The target is a DUF2922 domain-containing protein from Schwartzia succinivorans, and the sequence used here may represent a single domain of it. The binding site lies where a helical stretch meets strand residues, with loops on either side.

Target sequence: MTDTLKMTFNLEDGKTTSISLASPKESITAEEVKPVMENIITKEAILVKGQKAVSIKDAVVRTVEEHKLF

The binder is a 119-residue nanobody (VHH). Residues are numbered sequentially along each chain, without an antibody numbering scheme.

Starting nanobody: QVQLVESGGGLVQPGGSLRLSCAASGSIADLFQVGWYRQAPGEQRESVASMSVLQPDTYADSVKGRFTISRDNAKNTVALQMNSLKPEDTAVYYCHALTFGPYGLEHYWGQGTQVTVSS

Predicted complex (target, then binder):
Amino acid sequence: MTDTLKMTFNLEDGKTTSISLASPKESITAEEVKPVMENIITKEAILVKGQKAVSIKDAVVRTVEEHKLF
Amino acid sequence: QVQLVESGGGLVQPGGSLRLSCAASGSIADLFQVGWYRQAPGEQRESVASMSVLQPDTYADSVKGRFTISRDNAKNTVALQMNSLKPEDTAVYYCHALTFGPYGLEHYWGQGTQVTVSS
């Protein structure tokens, strides 16, 4: 079973981009994630084809579980 | 820009304990990841322990159960409690931080503190 935190940002041109982190904290909360995402925006750490991230869109934890059949 | 300064290294007998401390010039709460690496003479620098706002603490297998990483936001420090020290723990220990910047993740290193475990 694998968990991934996917953080999605709005870009200046209205498109979106995402950063994914493997193995986030168990029971991670919005209060933990939002400040990191805001810091990414204020530090201008995302640049996609000349476009900066300007706002938070969402963040999700995706869980994938595989059951071997053979 | 982040400056990191280690302290707490020294000489200790096998089975002893040391507590390393790392002071940061900016708020450690704004750092994405902080941790400790070590390098013995002739060896590659290796990760010892790390903590992140979004990911669980990690430890090298060789130190699990003996070392504990922690942070004190009020003192703006990161600490490494090192118990049951062994001669193979002898190394220079470096504080390390990751933070976001305009060109992606930026790495910051302290100057290192010597830990020597010897009879």

All structures and binding effects described here are computed rather than measured, and they may be mistaken.

In the starting model, the binder's CDR2 lies along the target loop around K25 and reaches between the strand and helical residues. CDR1 meets target L21 and N39, while CDR3 meets target I40 and A45. Each variant makes one change to the parent sequence, meaning the best design so far, and is compared with it.

## Variant 1: Q55D

With Q55D in place, the binder is predicted to bind the target far worse. In the parent, the side chain of CDR2 residue Q55 hydrogen-bonds to the backbone of target A22. The variant cannot be placed reliably on the target, so its contacts are unknown. Aspartate is shorter, negatively charged and lacks the amide's hydrogen-bond donor, so it may be unable to make the same link. Q55 stays.

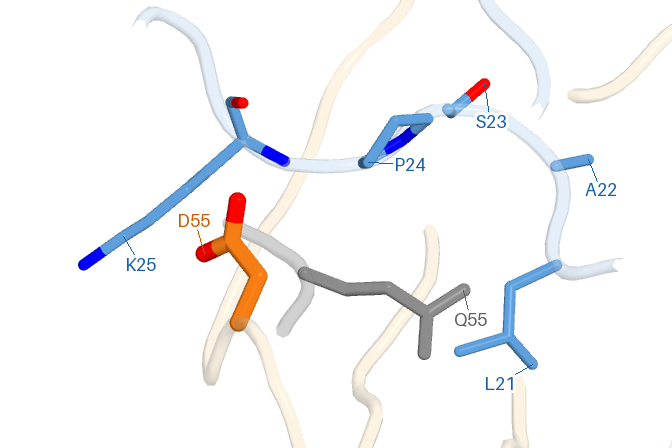
Q55D beside target A22, S23 and K25, with the old side chain in gray, the new one in orange and target residues in blue. Each close-up shows one of several predicted models, with close polar atoms joined by dashes; the text goes by what most predictions agree on, which may be fewer bonds.

## Variant 2: L54F

The L54F variant's affinity is estimated to be far lower than the parent's. L54, in CDR2, sits in a hydrophobic pocket formed by target M7, L21, I28, V33 and V36, and its backbone hydrogen-bonds to that of target K25.

Phenylalanine keeps that bond and reaches target L5, but loses I28 and V33. Binder V53 gains contact with target E32, while binder F32 leaves target L21 and binder F100 leaves target A45. The flat ring probably fits the pocket poorly and unsettles the other loops.

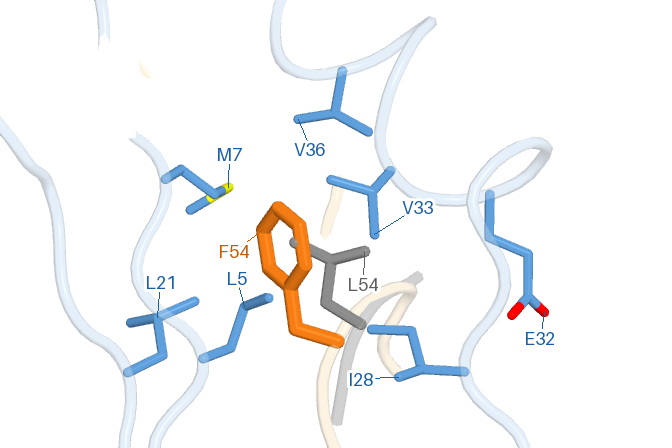
L54F among target L5, M7, L21, I28, V33 and V36.

## Variant 3: L54Q

Following L54Q, the complex is predicted to be much less stable. The model finds no dependable binding arrangement. Glutamine is close to leucine in size, but its amide would enter a pocket of nonpolar side chains. Giving up water without finding replacement hydrogen bonds is a likely cost.

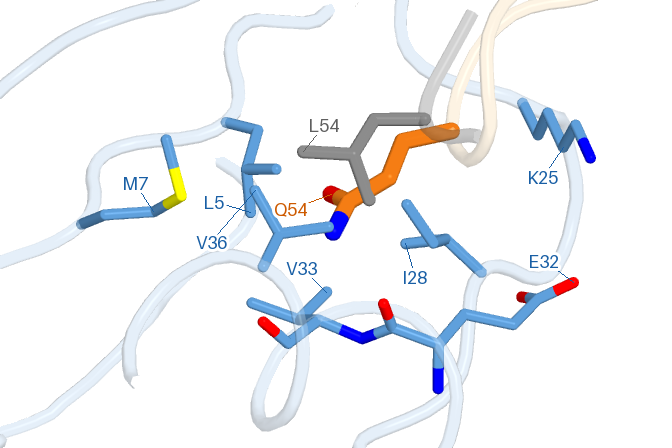
L54Q laid onto the parent's pose, with target M7, K25, I28, V33 and V36.

## Variant 4: L54Y

The L54Y variant's predicted affinity falls sharply. Again, its position on the target is too uncertain to read contacts from. Tyrosine plausibly combines both earlier problems, bringing a bulky ring and a polar group to the space that leucine fills.

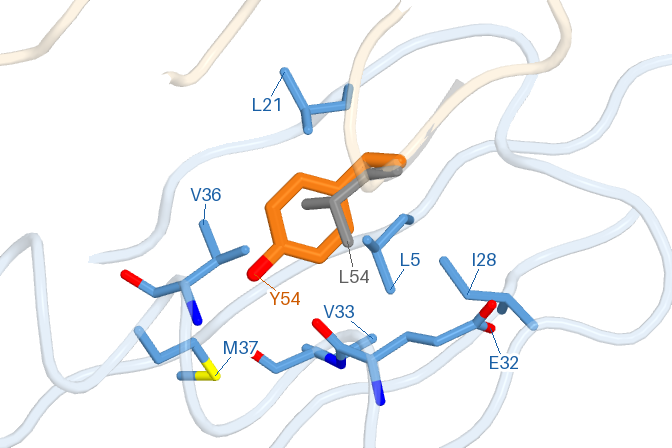
L54Y laid onto the parent's pose, with target L5, L21, I28, V33 and V36.

## Variant 5: L54I

Under L54I, binding is predicted to be worse. Isoleucine retains the backbone bond to target K25 and most of the pocket contacts, trading target M7 for L5 and P24. Binder D30 gains a hydrogen bond to target N39, but binder F100 loses target A45.

Isoleucine has leucine's size and greasiness but branches nearer the backbone. Its setback, milder than the others at this position, suggests that the pocket selects for shape as well as hydrophobicity. The parent keeps L54.

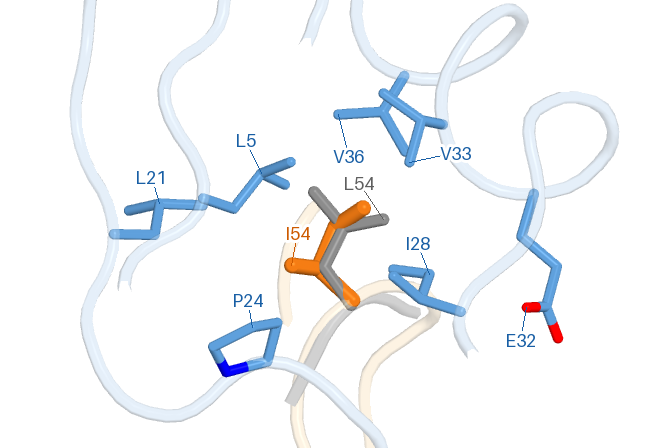
L54I among target L5, L21, P24, I28, V33 and V36.

## Variant 6: F100L

For F100L, the prediction is a severe loss of binding. The parent's F100, in CDR3, rests against target I40 and A45, and the leucine variant yields no trustworthy pose. Leucine is also hydrophobic, so this patch may need the reach and broad face of a ring. F100 is retained.

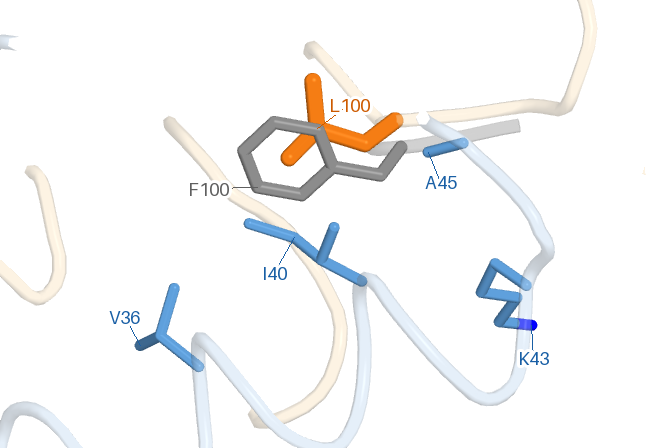
F100L near target V36, I40, K43 and A45.

## Variant 7: G101S

With G101S, the binder is expected to bind less well. G101, in CDR3, only grazes target K43, E44 and A45, and serine keeps just the light touch on A45. Binder P102 now contacts that residue in place of F100. The hydroxyl finds no hydrogen-bond partner on the target, and the loop may settle less favorably around it.

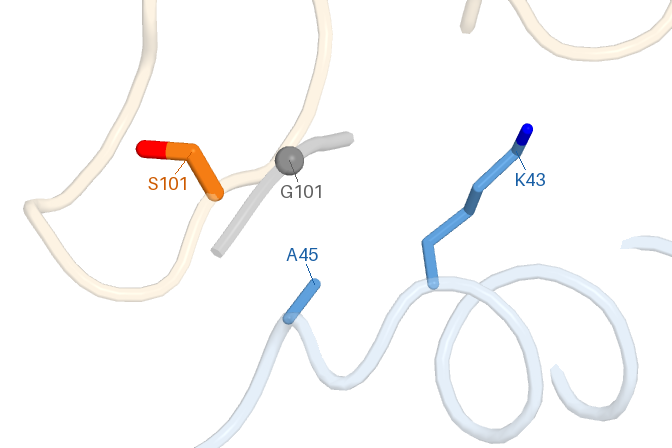
G101S beside target K43 and A45.

## Variant 8: F32W

The F32W variant's affinity is estimated to be below the parent's. Binder F32, in CDR1, leans against target L21 on a strand, and tryptophan does the same. The contacts do not explain the decline, although the larger ring may be harder to accommodate. F32 remains.

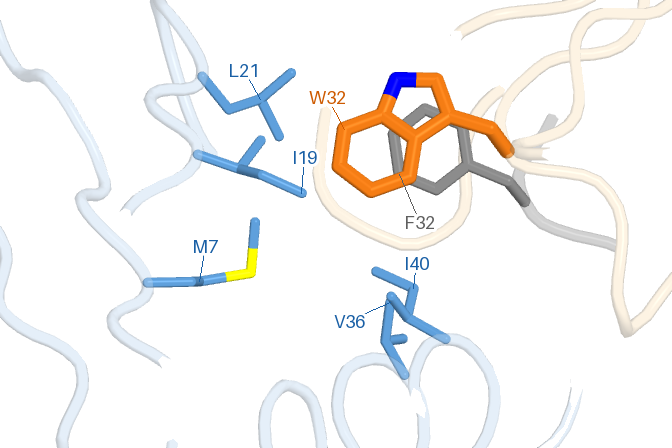
F32W with target M7, I19, L21, V36 and I40.

## Variant 9: G101L

Following G101L, the modelled complex is less stable. Like glycine, leucine only brushes target K43, E44 and A45. Elsewhere, binder F32 gains target V36, binder F100 gains target K43, and binder Y103 forms a backbone-to-backbone hydrogen bond with target E44.

These gains do not account for the outcome, so a richer set of contacts need not mean a better design. Leucine may simply be more side chain than this position can use.

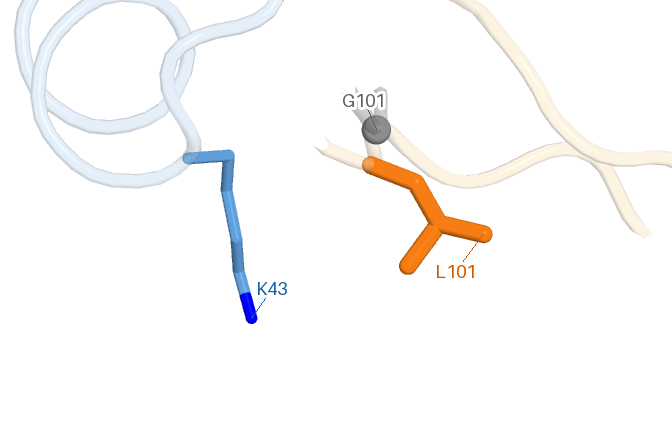
G101L beside target K43.

## Variant 10: G101A

The G101A variant's predicted affinity increases. Alanine makes the same glancing contacts with target K43, E44 and A45 as glycine. The differences appear at other residues: binder F32 and F100 both reach target V36, and F100 also meets target K43.

The benefit is probably indirect. A methyl group restricts backbone freedom and may help seat F100 against the helix, without serine's polarity or leucine's bulk. G101A becomes part of the parent sequence.

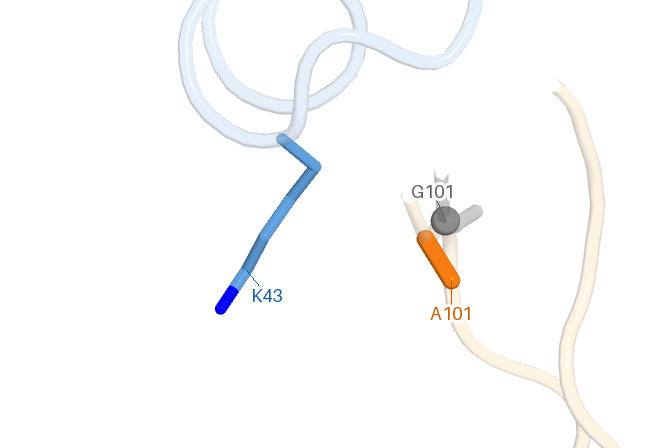
G101A beside target K43.

## Variant 11: A101W

Under A101W, predicted binding is far worse. Where alanine barely reaches the target, tryptophan presses against target K43. Binder F100 loses target V36 and K43 and meets I19 instead, and the backbone bond between binder Y103 and target E44 is lost.

Binder D30 gains a salt bridge with target K43, but this evidently does not compensate. The large ring seems to make its own contact at the expense of the rest of CDR3. A101 stays.

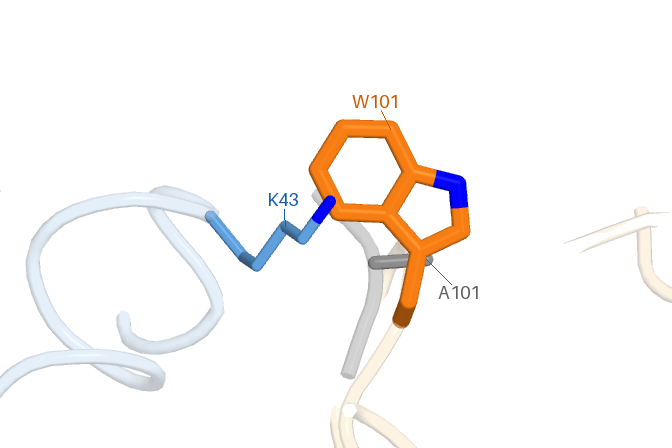
A101W beside target K43.

## Variant 12: P56R

For P56R, the forecast is improved binding. The parent's P56, in CDR2, rests against target K25. Arginine exchanges that contact for a salt bridge with target D3 and a backbone-to-backbone hydrogen bond with target S23. Binder L54 also picks up target L5.

Both parts of the residue may contribute. The long, positive side chain can reach an acidic partner, and replacing proline supplies a backbone NH and more freedom to align with the target loop. This variant cannot separate those effects. P56R joins G101A in the parent sequence.

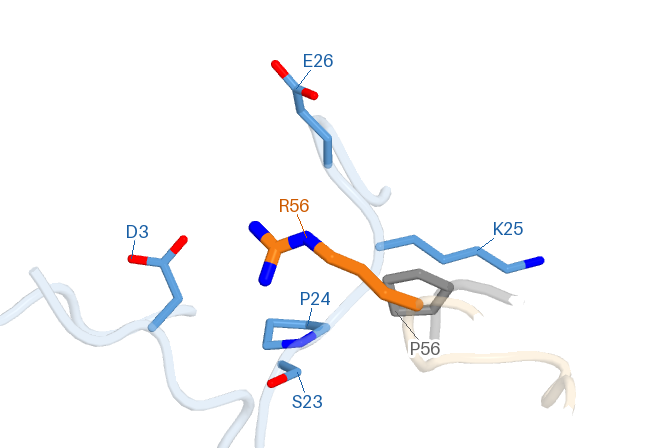
P56R with target D3, S23, P24, K25 and E26.

## Variant 13: S52D

With S52D in place, the binder is predicted to bind much more weakly. S52, in CDR2, lies at the edge of contact with target K25, and the variant has no reliable placement. An acid near a lysine looks attractive, but proximity does not ensure a salt bridge. The larger, charged side chain may instead disturb the shape of CDR2. The parent keeps serine.

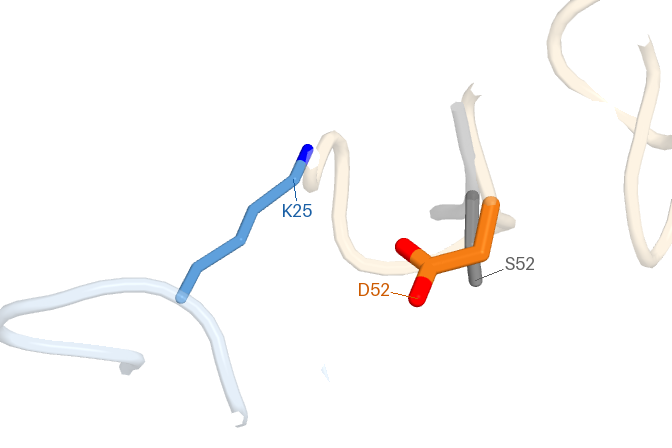
S52D laid onto the parent's pose, beside target K25.

## Variant 14: A101Q

The A101Q variant's affinity is estimated to be lower than the parent's. Glutamine skims target K43, E44 and A45 just as alanine does, so the contacts offer no explanation. The result agrees with the earlier pattern, in which every side chain larger than alanine fares worse here.

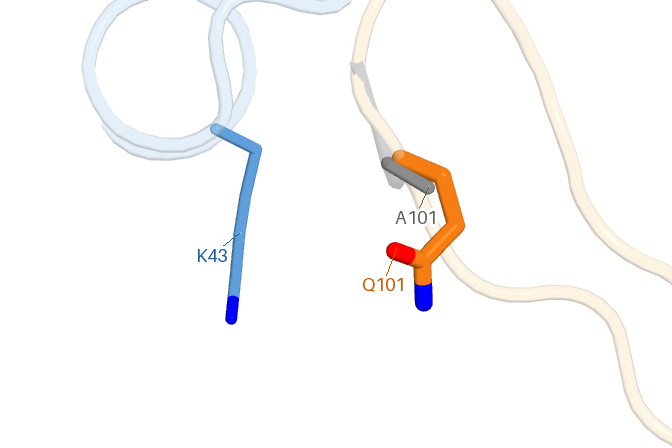
A101Q beside target K43.

## Variant 15: F100D

Following F100D, the complex is expected to be far less stable. In the current parent, F100 spans target V36, I40, K43 and A45, whereas the aspartate variant gives no convincing pose. Despite the nearby lysine, this surface is largely nonpolar. Together with F100L, the result suggests that it needs a large hydrophobic group.

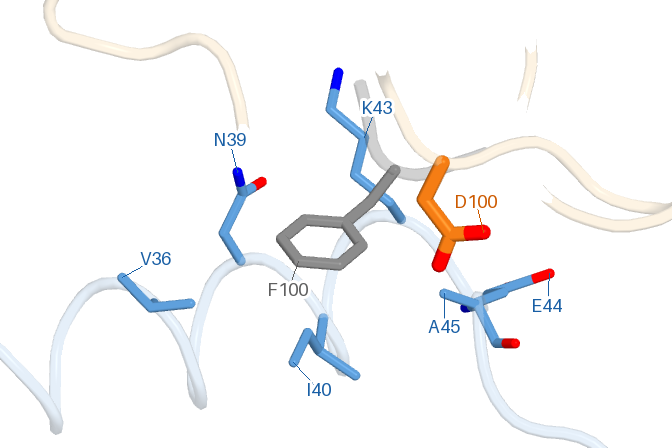
F100D laid onto the parent's pose, with target V36, I40, K43 and A45.

## Variant 16: F32H

The F32H variant's computed affinity drops steeply. Binder F32 now bridges target L21 and V36, but histidine holds only L21. Binder F100 also loses target V36, K43 and A45 and shifts to I19. Binder D30 gains a hydrogen bond to target N39 and a salt bridge with K43.

The smaller, more polar ring probably weakens a hydrophobic cluster shared by F32 and F100. As with A101W, new polar contacts at D30 do not offset the losses. F32 is kept.

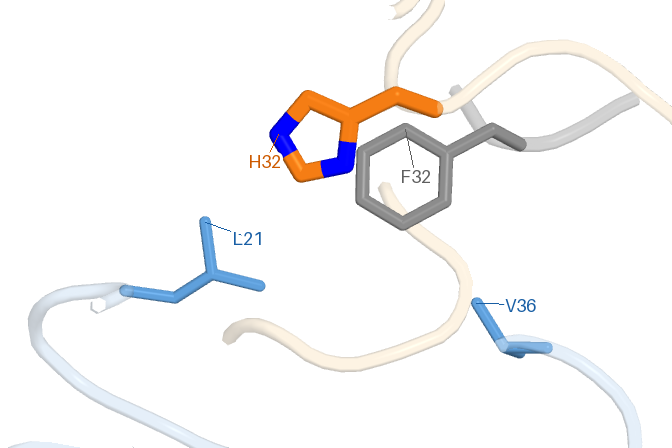
F32H beside target L21 and V36.

## Variant 17: V53L

Under V53L, binding is predicted to be better. Both valine and leucine at this CDR2 position contact target V36 and hydrogen-bond through their backbone to target K25. The unchanged partners leave the gain unexplained, though the longer leucine may fit more snugly against the helix. V53L is carried forward.

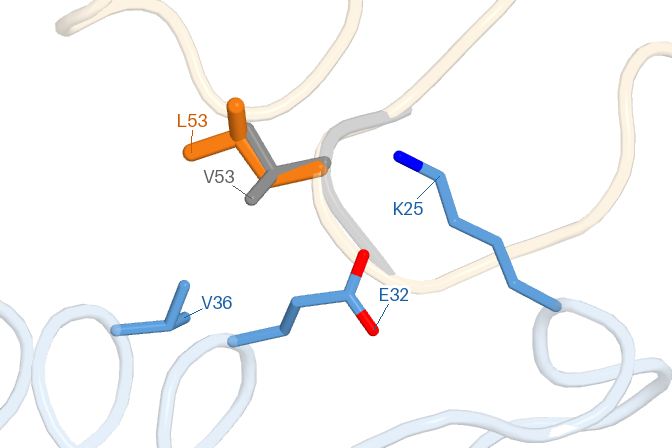
V53L with target K25, E32 and V36.

## What the target asks of a binder

The best design combines V53L+P56R+G101A and is predicted to bind far better than the starting nanobody, with a confidently modelled interface.

Final nanobody: QVQLVESGGGLVQPGGSLRLSCAASGSIADLFQVGWYRQAPGEQRESVASMSLLQRDTYADSVKGRFTISRDNAKNTVALQMNSLKPEDTAVYYCHALTFAPYGLEHYWGQGTQVTVSS

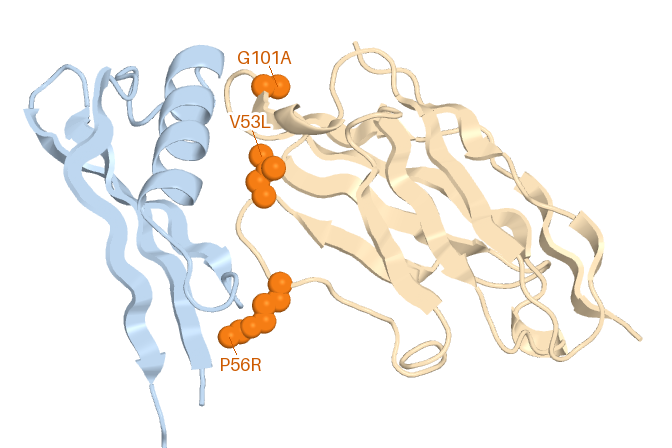
The whole final complex, with the target in pale blue, the binder in pale orange and the side chains that differ from the start as orange spheres.

The predictions favor a hydrophobic core with closely matched shapes. Binder position 54 wants leucine for the pocket of target L5, M7, L21, I28, V33 and V36. Phenylalanine is preferred at binder 32, across target L21 and V36, and at binder 100, across target V36, I40, K43 and A45. Leucine at binder 53 also covers target V36.

Around that core, the models favor polar links along the target's loops. Binder residues 52 to 54 use their backbones to hydrogen-bond to target K25. Binder Q55 bonds to the backbone of target A22 and lies against L21, while R56 pairs with target D3 and the backbone of S23. In CDR3, Y103 and G104 form backbone bonds with target E44 and A45 respectively, and Y103 rests on target L47. Binder position 101 does best with alanine, whose small size probably lets its neighbors make these contacts.

The predictions argue against aspartate at binder 52, 55 or 100, and against rings, polar groups or isoleucine's branching at 54. They also disfavor a smaller side chain at 100, a larger or more polar ring at 32, and anything bigger than alanine at 101. New contacts at the rim appear to be a poor trade when they displace the hydrophobic core.